Engineer: The site on our target, tetratricopeptide repeat domain 32 from Otophysi, mixes aromatic rings with amides and charged groups. How does a binder cover the greasy parts without leaving the polar ones short of partners?

The target sequence is MEDQKHIVQCKTILNKAHDEFNSNNFKHAEELYTEFINLCTNSSACDAKDLAVAYNNRGQVKYFRVDFYEAMDDYSAAIKANGQFEVPYYNRGLIRYRLGFFQDAESDFKMALDINANFEDARQSLSQTILDREEKNEKRLLMAARRLCFSPTLLCDRTEIT

The starting minibinder, 80 residues long, is MNILTEEDREEFRKFKEESDGDTLEDIKLEPKLQAKLWQKFMEEVKKAGGATPELVAEYRRLQRKYFNPLHIIAPFNLYL

Backbone model:
């Protein structure tokens, strides 16, 4: 029953990691999630849903440290472990939005909504991201138009630019 | 169903009123306060024997009251 002992060991570590996470013992929680992930990737007996949750929650610890790119890597690993888990799509989308990667954030929020149509936080975040992307694009087009107004063959009212 | 004490509320109110969101201090402080709110919520979940709809609604209200909605990482296990 070596496989059964391994399964019990993995579940025990994961449950302890959750307890540490919920108590804000984030350094120890991260260590325990990392231990679970390592055991899990060396065994076919690991539940893919548990692996995805472990990656997502380790990503949350990294988010709280403001390690945004490292958090996104863990959210991406959670998605790879379970592509039908909407939470890491949403979390990665928020970081992408905060870093100004609006198209990538939109893709993540849309995927979260495709998986869970009742994910209202993702819906609200998608709506805001679209608005901010469109505003950014309007600013880019306006700046490009202003540069064209300096052509010697084109008359522009420079007082309207200010 | 009192997730935050008066001292906690004053700390969170001070952050919201004094933070413009873009200093390094604000960027570092915001996640710590989100984690504190989560911890306080989980303490109440434990007392109640589970995450009741009323307790979840209060936690969500506090999140939106004190933080920019686009900085709120998903409540950890509430969507699982």
């Amino acid at each position: 029953m070596e496989d059964q002992k391994h399964i019990v060991q993995c579940k025990t570590i994961l449950n302890k990691a959750h307890d540490e996470f919920n108590s804000n013992n984030f350094k120890h929680a991260e260590e325990l999630y990392t231990e679970f992930i390592n055991l899990c990737t060396n065994s076919s007996a690991c539940d893919a849903k548990d692996l995805a949750v472990a990656y997502n929650n380790r990503g949350q610890v990294k988010y709280f440290r403001v390690d945004f790119y490292e958090a996104m890597d863990d959210y991406s690993a959670a998605i790879k472990a379970n592509g039908q888990f909407e939470v890491p799509y949403y979390n990665r989308g928020l970081i992408r939005y905060r870093l100004g990667f609006f198209q990538d954030a939109e893709s993540d929020f849309k995927m979260a909504l495709d998986i869970n149509a009742n994910f209202e936080d993702a819906r609200q975040s998608l709506s805001q991201t679209i608005l901010d992307r469109e505003e950014k694009n309007e600013k880019r087009l306006l700046m490009a138009a202003r540069r064209l107004c300096f052509s010697p063959t084109l008359l522009c009212d420079r007082t309207e630019i200010t | 169903m009192n997730i935050l004490t008066e001292e906690d509320r004053e700390e969170f109110r001070k952050f919201k009123e004094e933070s413009d969101g873009d200093t390094l201090e604000d960027i570092k402080l915001e996640p710590k306060l989100q984690a504190k709110l989560w911890q306080k919520f989980m303490e109440e979940v434990k007392k109640a024997g589970g995450a009741t709809p009323e307790l979840v609604a209060e936690y969500r209200r506090l999140q939106r009251k004190y933080f920019n909605p686009l900085h709120i990482i998903a409540p950890f296990n509430l969507y699982l």

Analyst: It begins with its second helix against target F26, F64 and nearby asparagines, and its C-terminal loop spread across the site. Every structure and binding outcome here comes from computation, with no experiment behind it. Each candidate is made from the incumbent, the best design so far, and compared with it.

Engineer: Take L70E. This binder loop leucine rests against target Y97, S125 and Q128.

Analyst: The candidate scores far below the incumbent. The glutamate cannot be placed reliably, so its contacts are unknown. Putting a charge where a hydrocarbon covers an aromatic ring probably carries a desolvation cost.

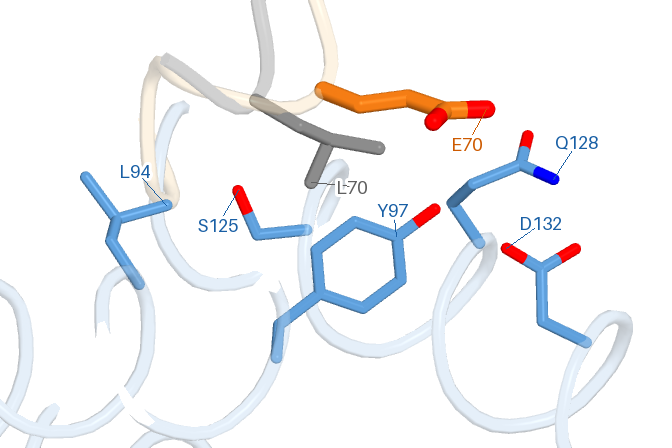
L70E, laid onto the earlier design's pose, with the old side chain gray, the new one orange and target residues including Y97, S125 and Q128 blue. These views use one predicted model apiece and draw its polar contacts as dashes; the text goes by what most predictions agree on, which may be fewer bonds.

Engineer: What about Y79F? The loop tyrosine touches target V87 and F119 and hydrogen bonds to target D121.

Analyst: Computed binding is about level, so the incumbent stays. The phenylalanine makes no lasting contact with the target, which suggests that the tyrosine's interactions add little overall.

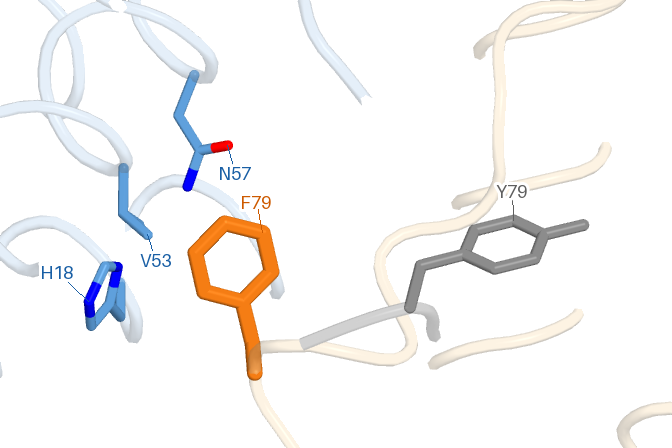
Y79F, with the old binder laid onto the new pose, and target H18, V53 and N57.

Engineer: I72K changes a loop residue whose backbone hydrogen bonds to target Y90. What happens?

Analyst: Computed binding goes down. Lysine could offer the same backbone bond in principle, but its placement is too uncertain for contacts to explain the loss.

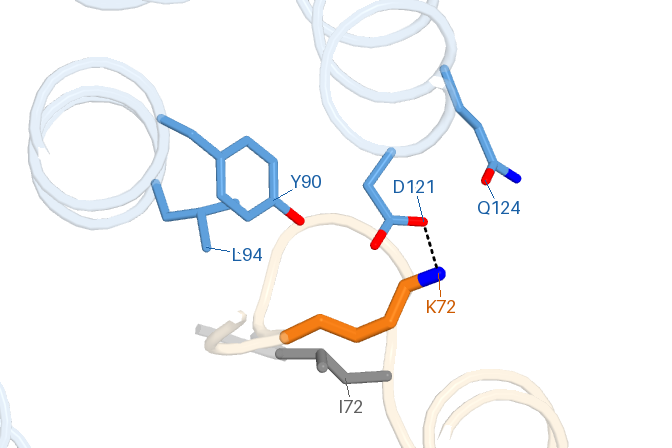
I72K with target Y90, L94, D121 and Q124.

Engineer: And A74Y? The loop alanine lies against target Y90, with a backbone hydrogen bond to target N91.

Analyst: It scores above the incumbent and is carried forward. The tyrosine keeps both interactions and also reaches target V87 and F119, probably filling a hydrophobic patch that a methyl cannot span. Binder Y79 gives up its contacts, while binder F76 gains target V87, and binder N77 gains target F21 and a hydrogen bond to target N57.

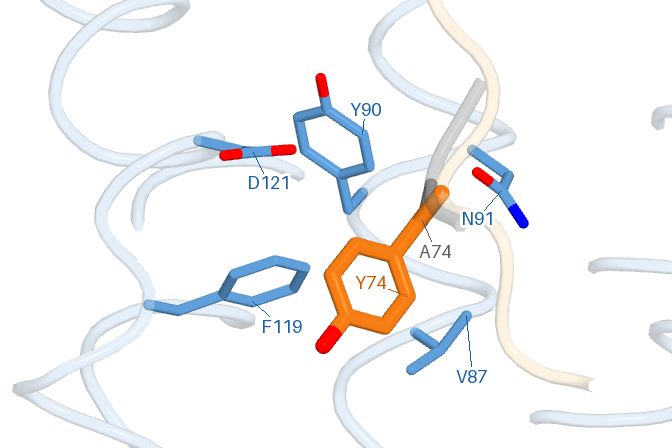
A74Y with target V87, Y90, N91 and F119.

Engineer: In the second helix, binder P31 touches target F64 and V66. How does P31I fare?

Analyst: Computed binding goes up, making this the incumbent. Isoleucine keeps those neighbours and adds target Y63 and F68. The branched hydrocarbon likely suits that aromatic cluster, and removing proline may also steady the helix. Contacts shift elsewhere too, with binder I73 trading target Q60 and N91 for target F64.

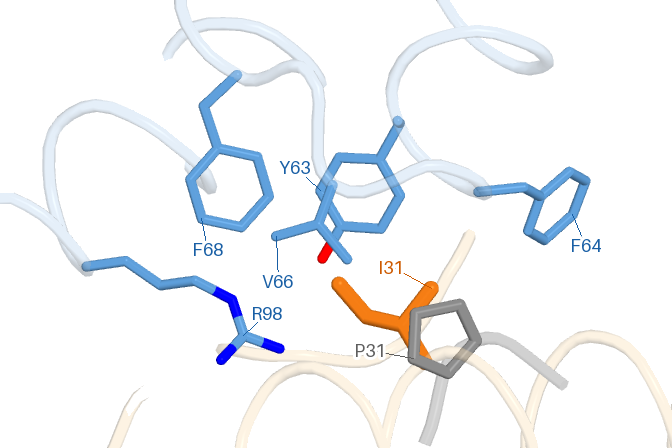
P31I with target Y63, F64, V66 and F68.

Engineer: On the same helix, binder W38 now hydrogen bonds to target N24. What does W38E do?

Analyst: That candidate scores below the incumbent. The glutamate loses the bond and only grazes target F21, Q60 and F64. A carboxylate is probably a poor match for such aromatic surroundings.

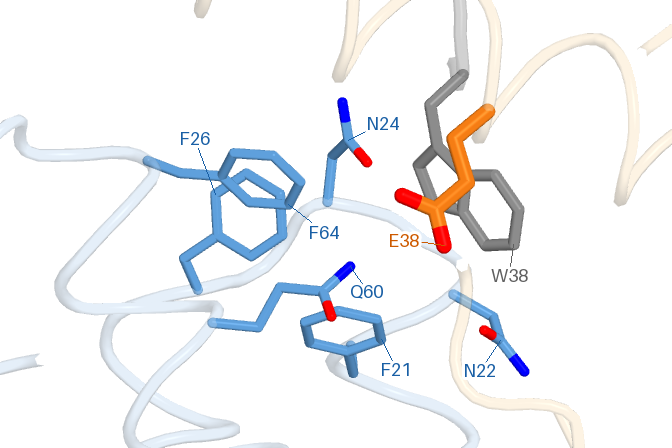
W38E with target F21, N24, Q60 and F64.

Engineer: Back in the loop, Y74K replaces the ring lying against target V87, Y90 and F119.

Analyst: Computed binding drops. Lysine still touches target Y90 and F119, with a salt bridge to target D121 and a backbone hydrogen bond to target N91. However, both it and binder F76 lose target V87. The ion pair apparently cannot make up for the ring's broad packing surface.

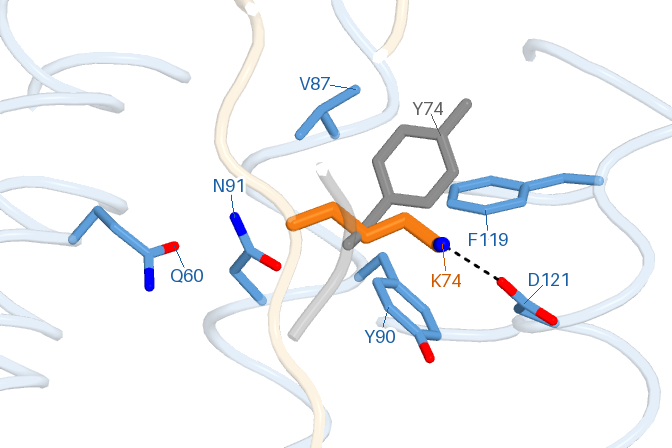
Y74K with target V87, Y90, F119 and D121.

Engineer: What about Q39M, where the second helix's glutamine leans on target N24?

Analyst: It scores about even with the incumbent and is not kept. Methionine leans on the same residue, so the glutamine's amide seems dispensable in this design.

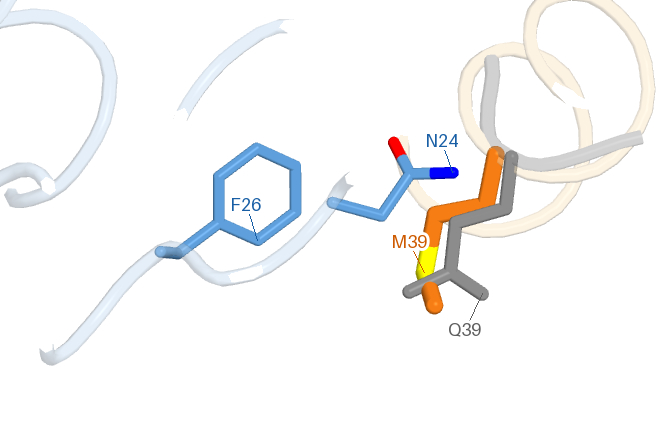
Q39M with target N24 and F26.

Engineer: W38F and F76Y come together. The helix tryptophan hydrogen bonds to target N24, and the loop phenylalanine sits among target V53, F85 and V87.

Analyst: Computed binding hardly moves, and the incumbent stays. Binder F38 trades the bond for packing against target F21 and N22, while binder Y76 keeps the same neighbours. Both positions remain aromatic, which may be why the pair is tolerated.

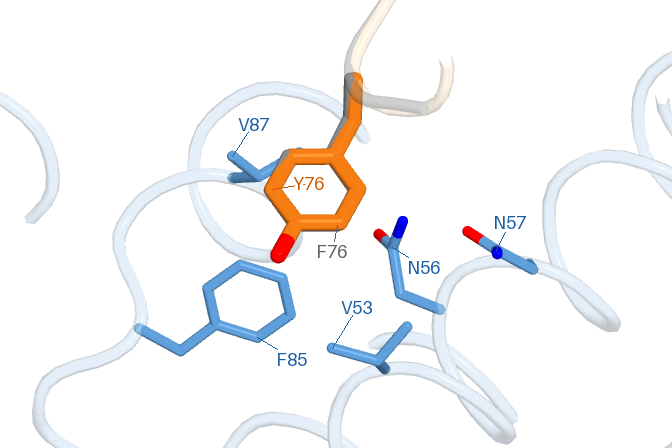
F76Y with target V53, F85 and V87.

Engineer: Binder L70 now contacts target Y97, F109, S125 and Q128. How does L70Y compare?

Analyst: It roughly ties, so leucine remains. Tyrosine touches target Y97, Q124 and Q128 and hydrogen bonds to that last glutamine, but loses target F109 and S125. The gains and losses plausibly cancel.

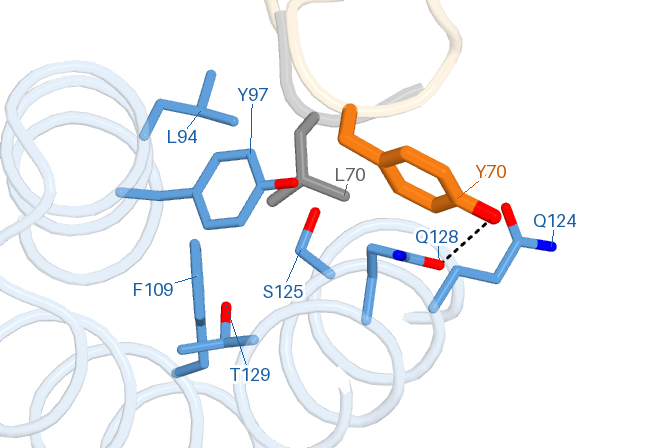
L70Y with target Y97, F109, Q124 and Q128.

Engineer: L80G changes the binder's terminal residue, which rests on target H18 and V53.

Analyst: The candidate scores below the incumbent. Glycine holds no stable contact, and binder W38 also loses its bond to target N24. The leucine likely pins down the end of the loop, whereas glycine has no side chain and adds flexibility.

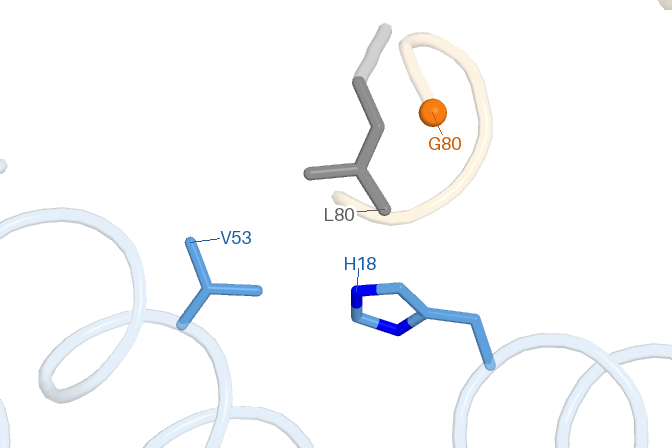
L80G with target H18 and V53.

Engineer: What of I72L, at the loop position whose backbone bonds to target Y90?

Analyst: Computed binding falls. The backbone bond survives, although binder L70 loses target F109. Since lysine is also disfavored here, isoleucine's branching near the backbone may help shape the loop, but the contacts do not establish that.

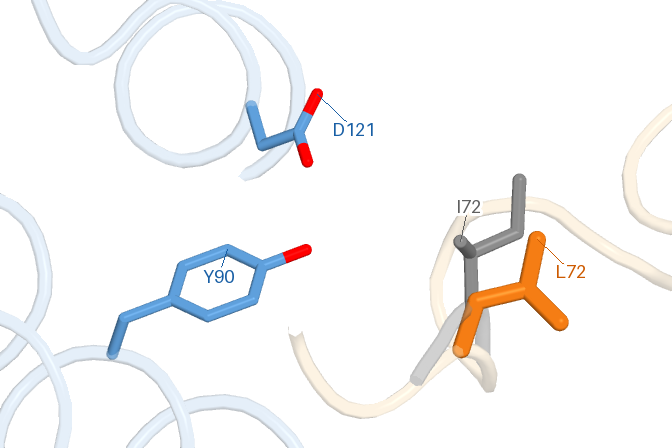
I72L with target Y90 and D121.

Engineer: And W38F alone, replacing the tryptophan that bonds to target N24?

Analyst: The candidate is about level, leaving the incumbent in place. Phenylalanine again lies against target F21 and N22, which may offset the missing bond. The similar outcome with and without F76Y suggests that the hydroxyl there makes little difference.

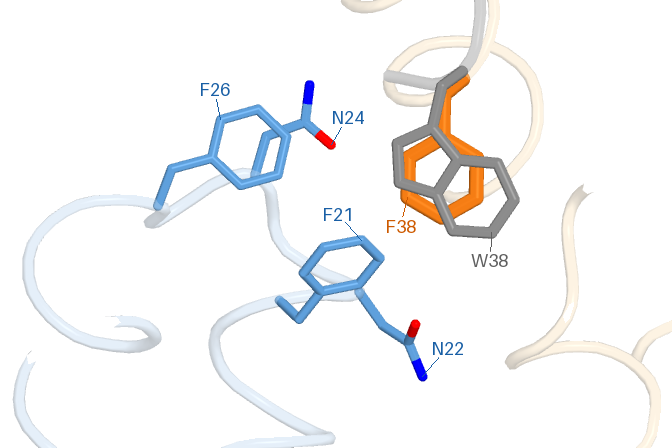
W38F with target F21, N22 and N24.

Engineer: Now A35L is paired with W38F. In the second helix, the alanine touches target F64 and the tryptophan bonds to target N24.

Analyst: The pair scores above the incumbent, and both changes are carried forward. Binder L35 spans target F26 and F64, while binder F38 only brushes target N22 and N24. Along the helix, binder L24 gains target V66, and binder I31, Q39 and M42 shed some packing. Because W38F alone is neutral, the gain probably comes from leucine covering the target's rings, though A35L is seen only alongside W38F.

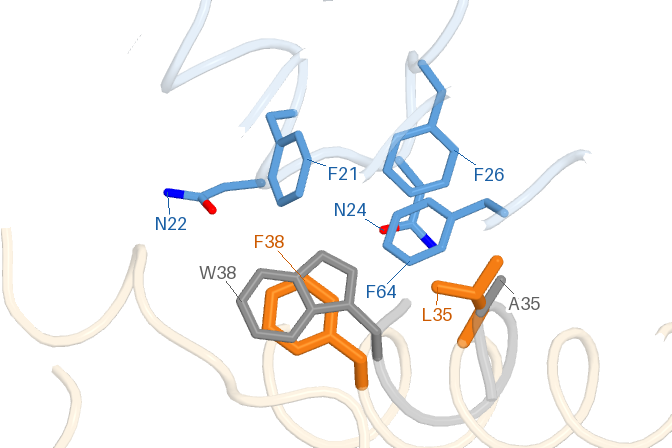
A35L and W38F with target N22, N24, F26 and F64.

Engineer: In this incumbent, binder Q39 only skims target N24. What does Q39E do?

Analyst: Computed binding goes down sharply. Glutamate skims the same residue, but in the loop binder F76 loses target V87, and binder N77 loses its bond to target N57. The local contacts do not explain so large a fall.

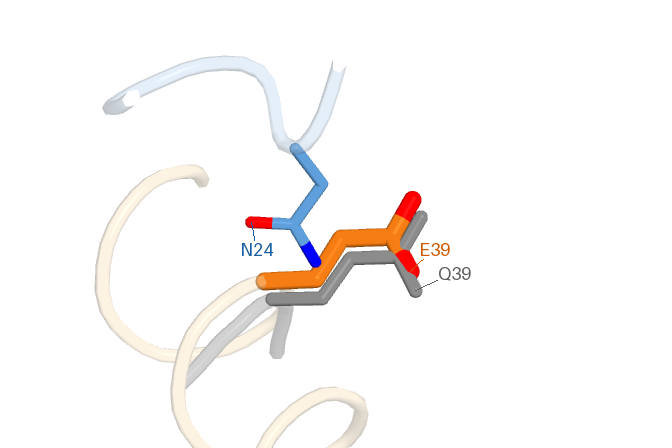
Q39E with target N24.

Engineer: And Q39L, starting from that same light contact with target N24?

Analyst: It scores far below the incumbent. Leucine settles against target N24, yet binder N77 loses target F21 and N57, and binder L80 loses target H18. Both replacements may disturb how the loop sits. Methionine's neutral result comes from an earlier incumbent, so the sensitivity could depend on either the side chain or the surrounding helix.

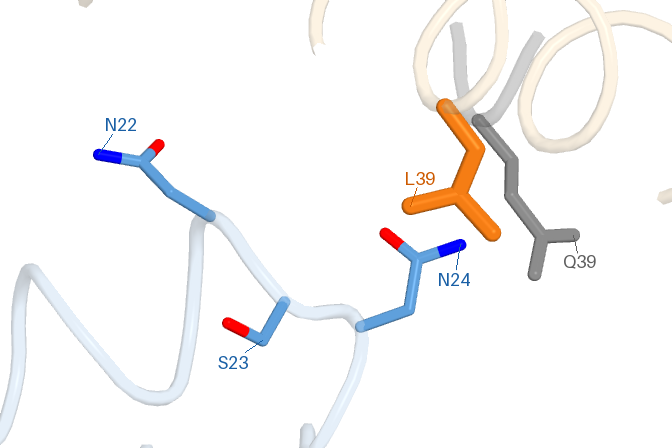
Q39L with target N22, S23 and N24.

Engineer: What about L70E with P75F? The loop leucine contacts target Y97, F109, S125 and Q128, while the loop proline has no consistent partner.

Analyst: Computed binding falls steeply, and the binder shifts on the target. Binder E70 hydrogen bonds to target Y97 but loses target F109. Binder F75 meets target F21 and F64, while binder N77 loses target F21 and its bond to target N22. Glutamate is a likely contributor, given its result alone in the starting design, but the effect of P75F cannot be separated out.

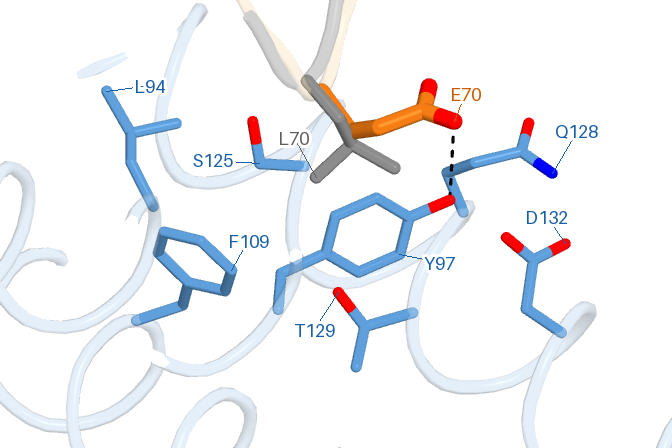
L70E with target Y97, F109, S125 and Q128.

Engineer: Which design comes out best overall?

Analyst: The one carrying P31I, A35L, W38F and A74Y. It scores far above the start, and its interface is predicted with confidence.

Its sequence is MNILTEEDREEFRKFKEESDGDTLEDIKLEIKLQLKLFQKFMEEVKKAGGATPELVAEYRRLQRKYFNPLHIIYPFNLYL

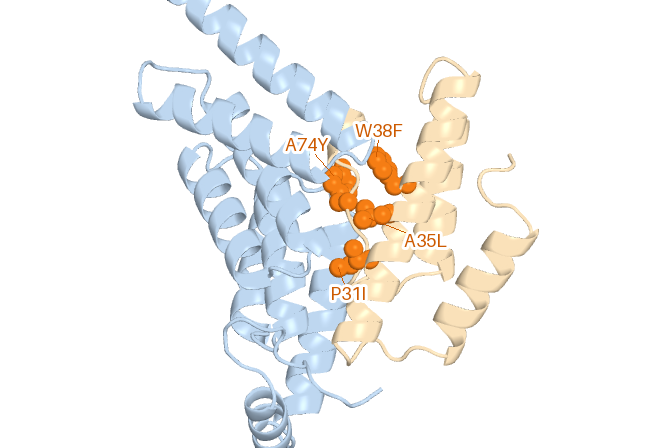
The whole final complex, with the target pale blue, the binder pale orange and the side chains that differ from the start as orange spheres.

Engineer: So what does this target want from a binder?

Analyst: The predictions favor fuller hydrophobic coverage of its aromatic patches. On the helix, that means aliphatic side chains at binder I31 and L35, against target Y63, F64 and F26, and either tryptophan or phenylalanine at binder position 38. In the loop, they favor a ring at binder 74 against target V87, Y90 and F119, leucine or tyrosine at binder 70 beside target Y97, isoleucine at binder 72 and leucine at binder 80. Binder F76 covers target V53, F85 and V87, and tyrosine appears acceptable there.

Polar contacts accompany this packing in the model. Binder E30 and R60 form salt bridges with target R98 and D121 respectively, and binder N77 hydrogen bonds to target N22 and N57, though no candidate tests those positions directly.

The predictions disfavor glutamate at binder 38 or 70, lysine at binder 72 or 74, and glycine at binder 80. They also favor keeping binder I72 and Q39, where a change can lower computed binding even though the side chain has little direct contact with the target.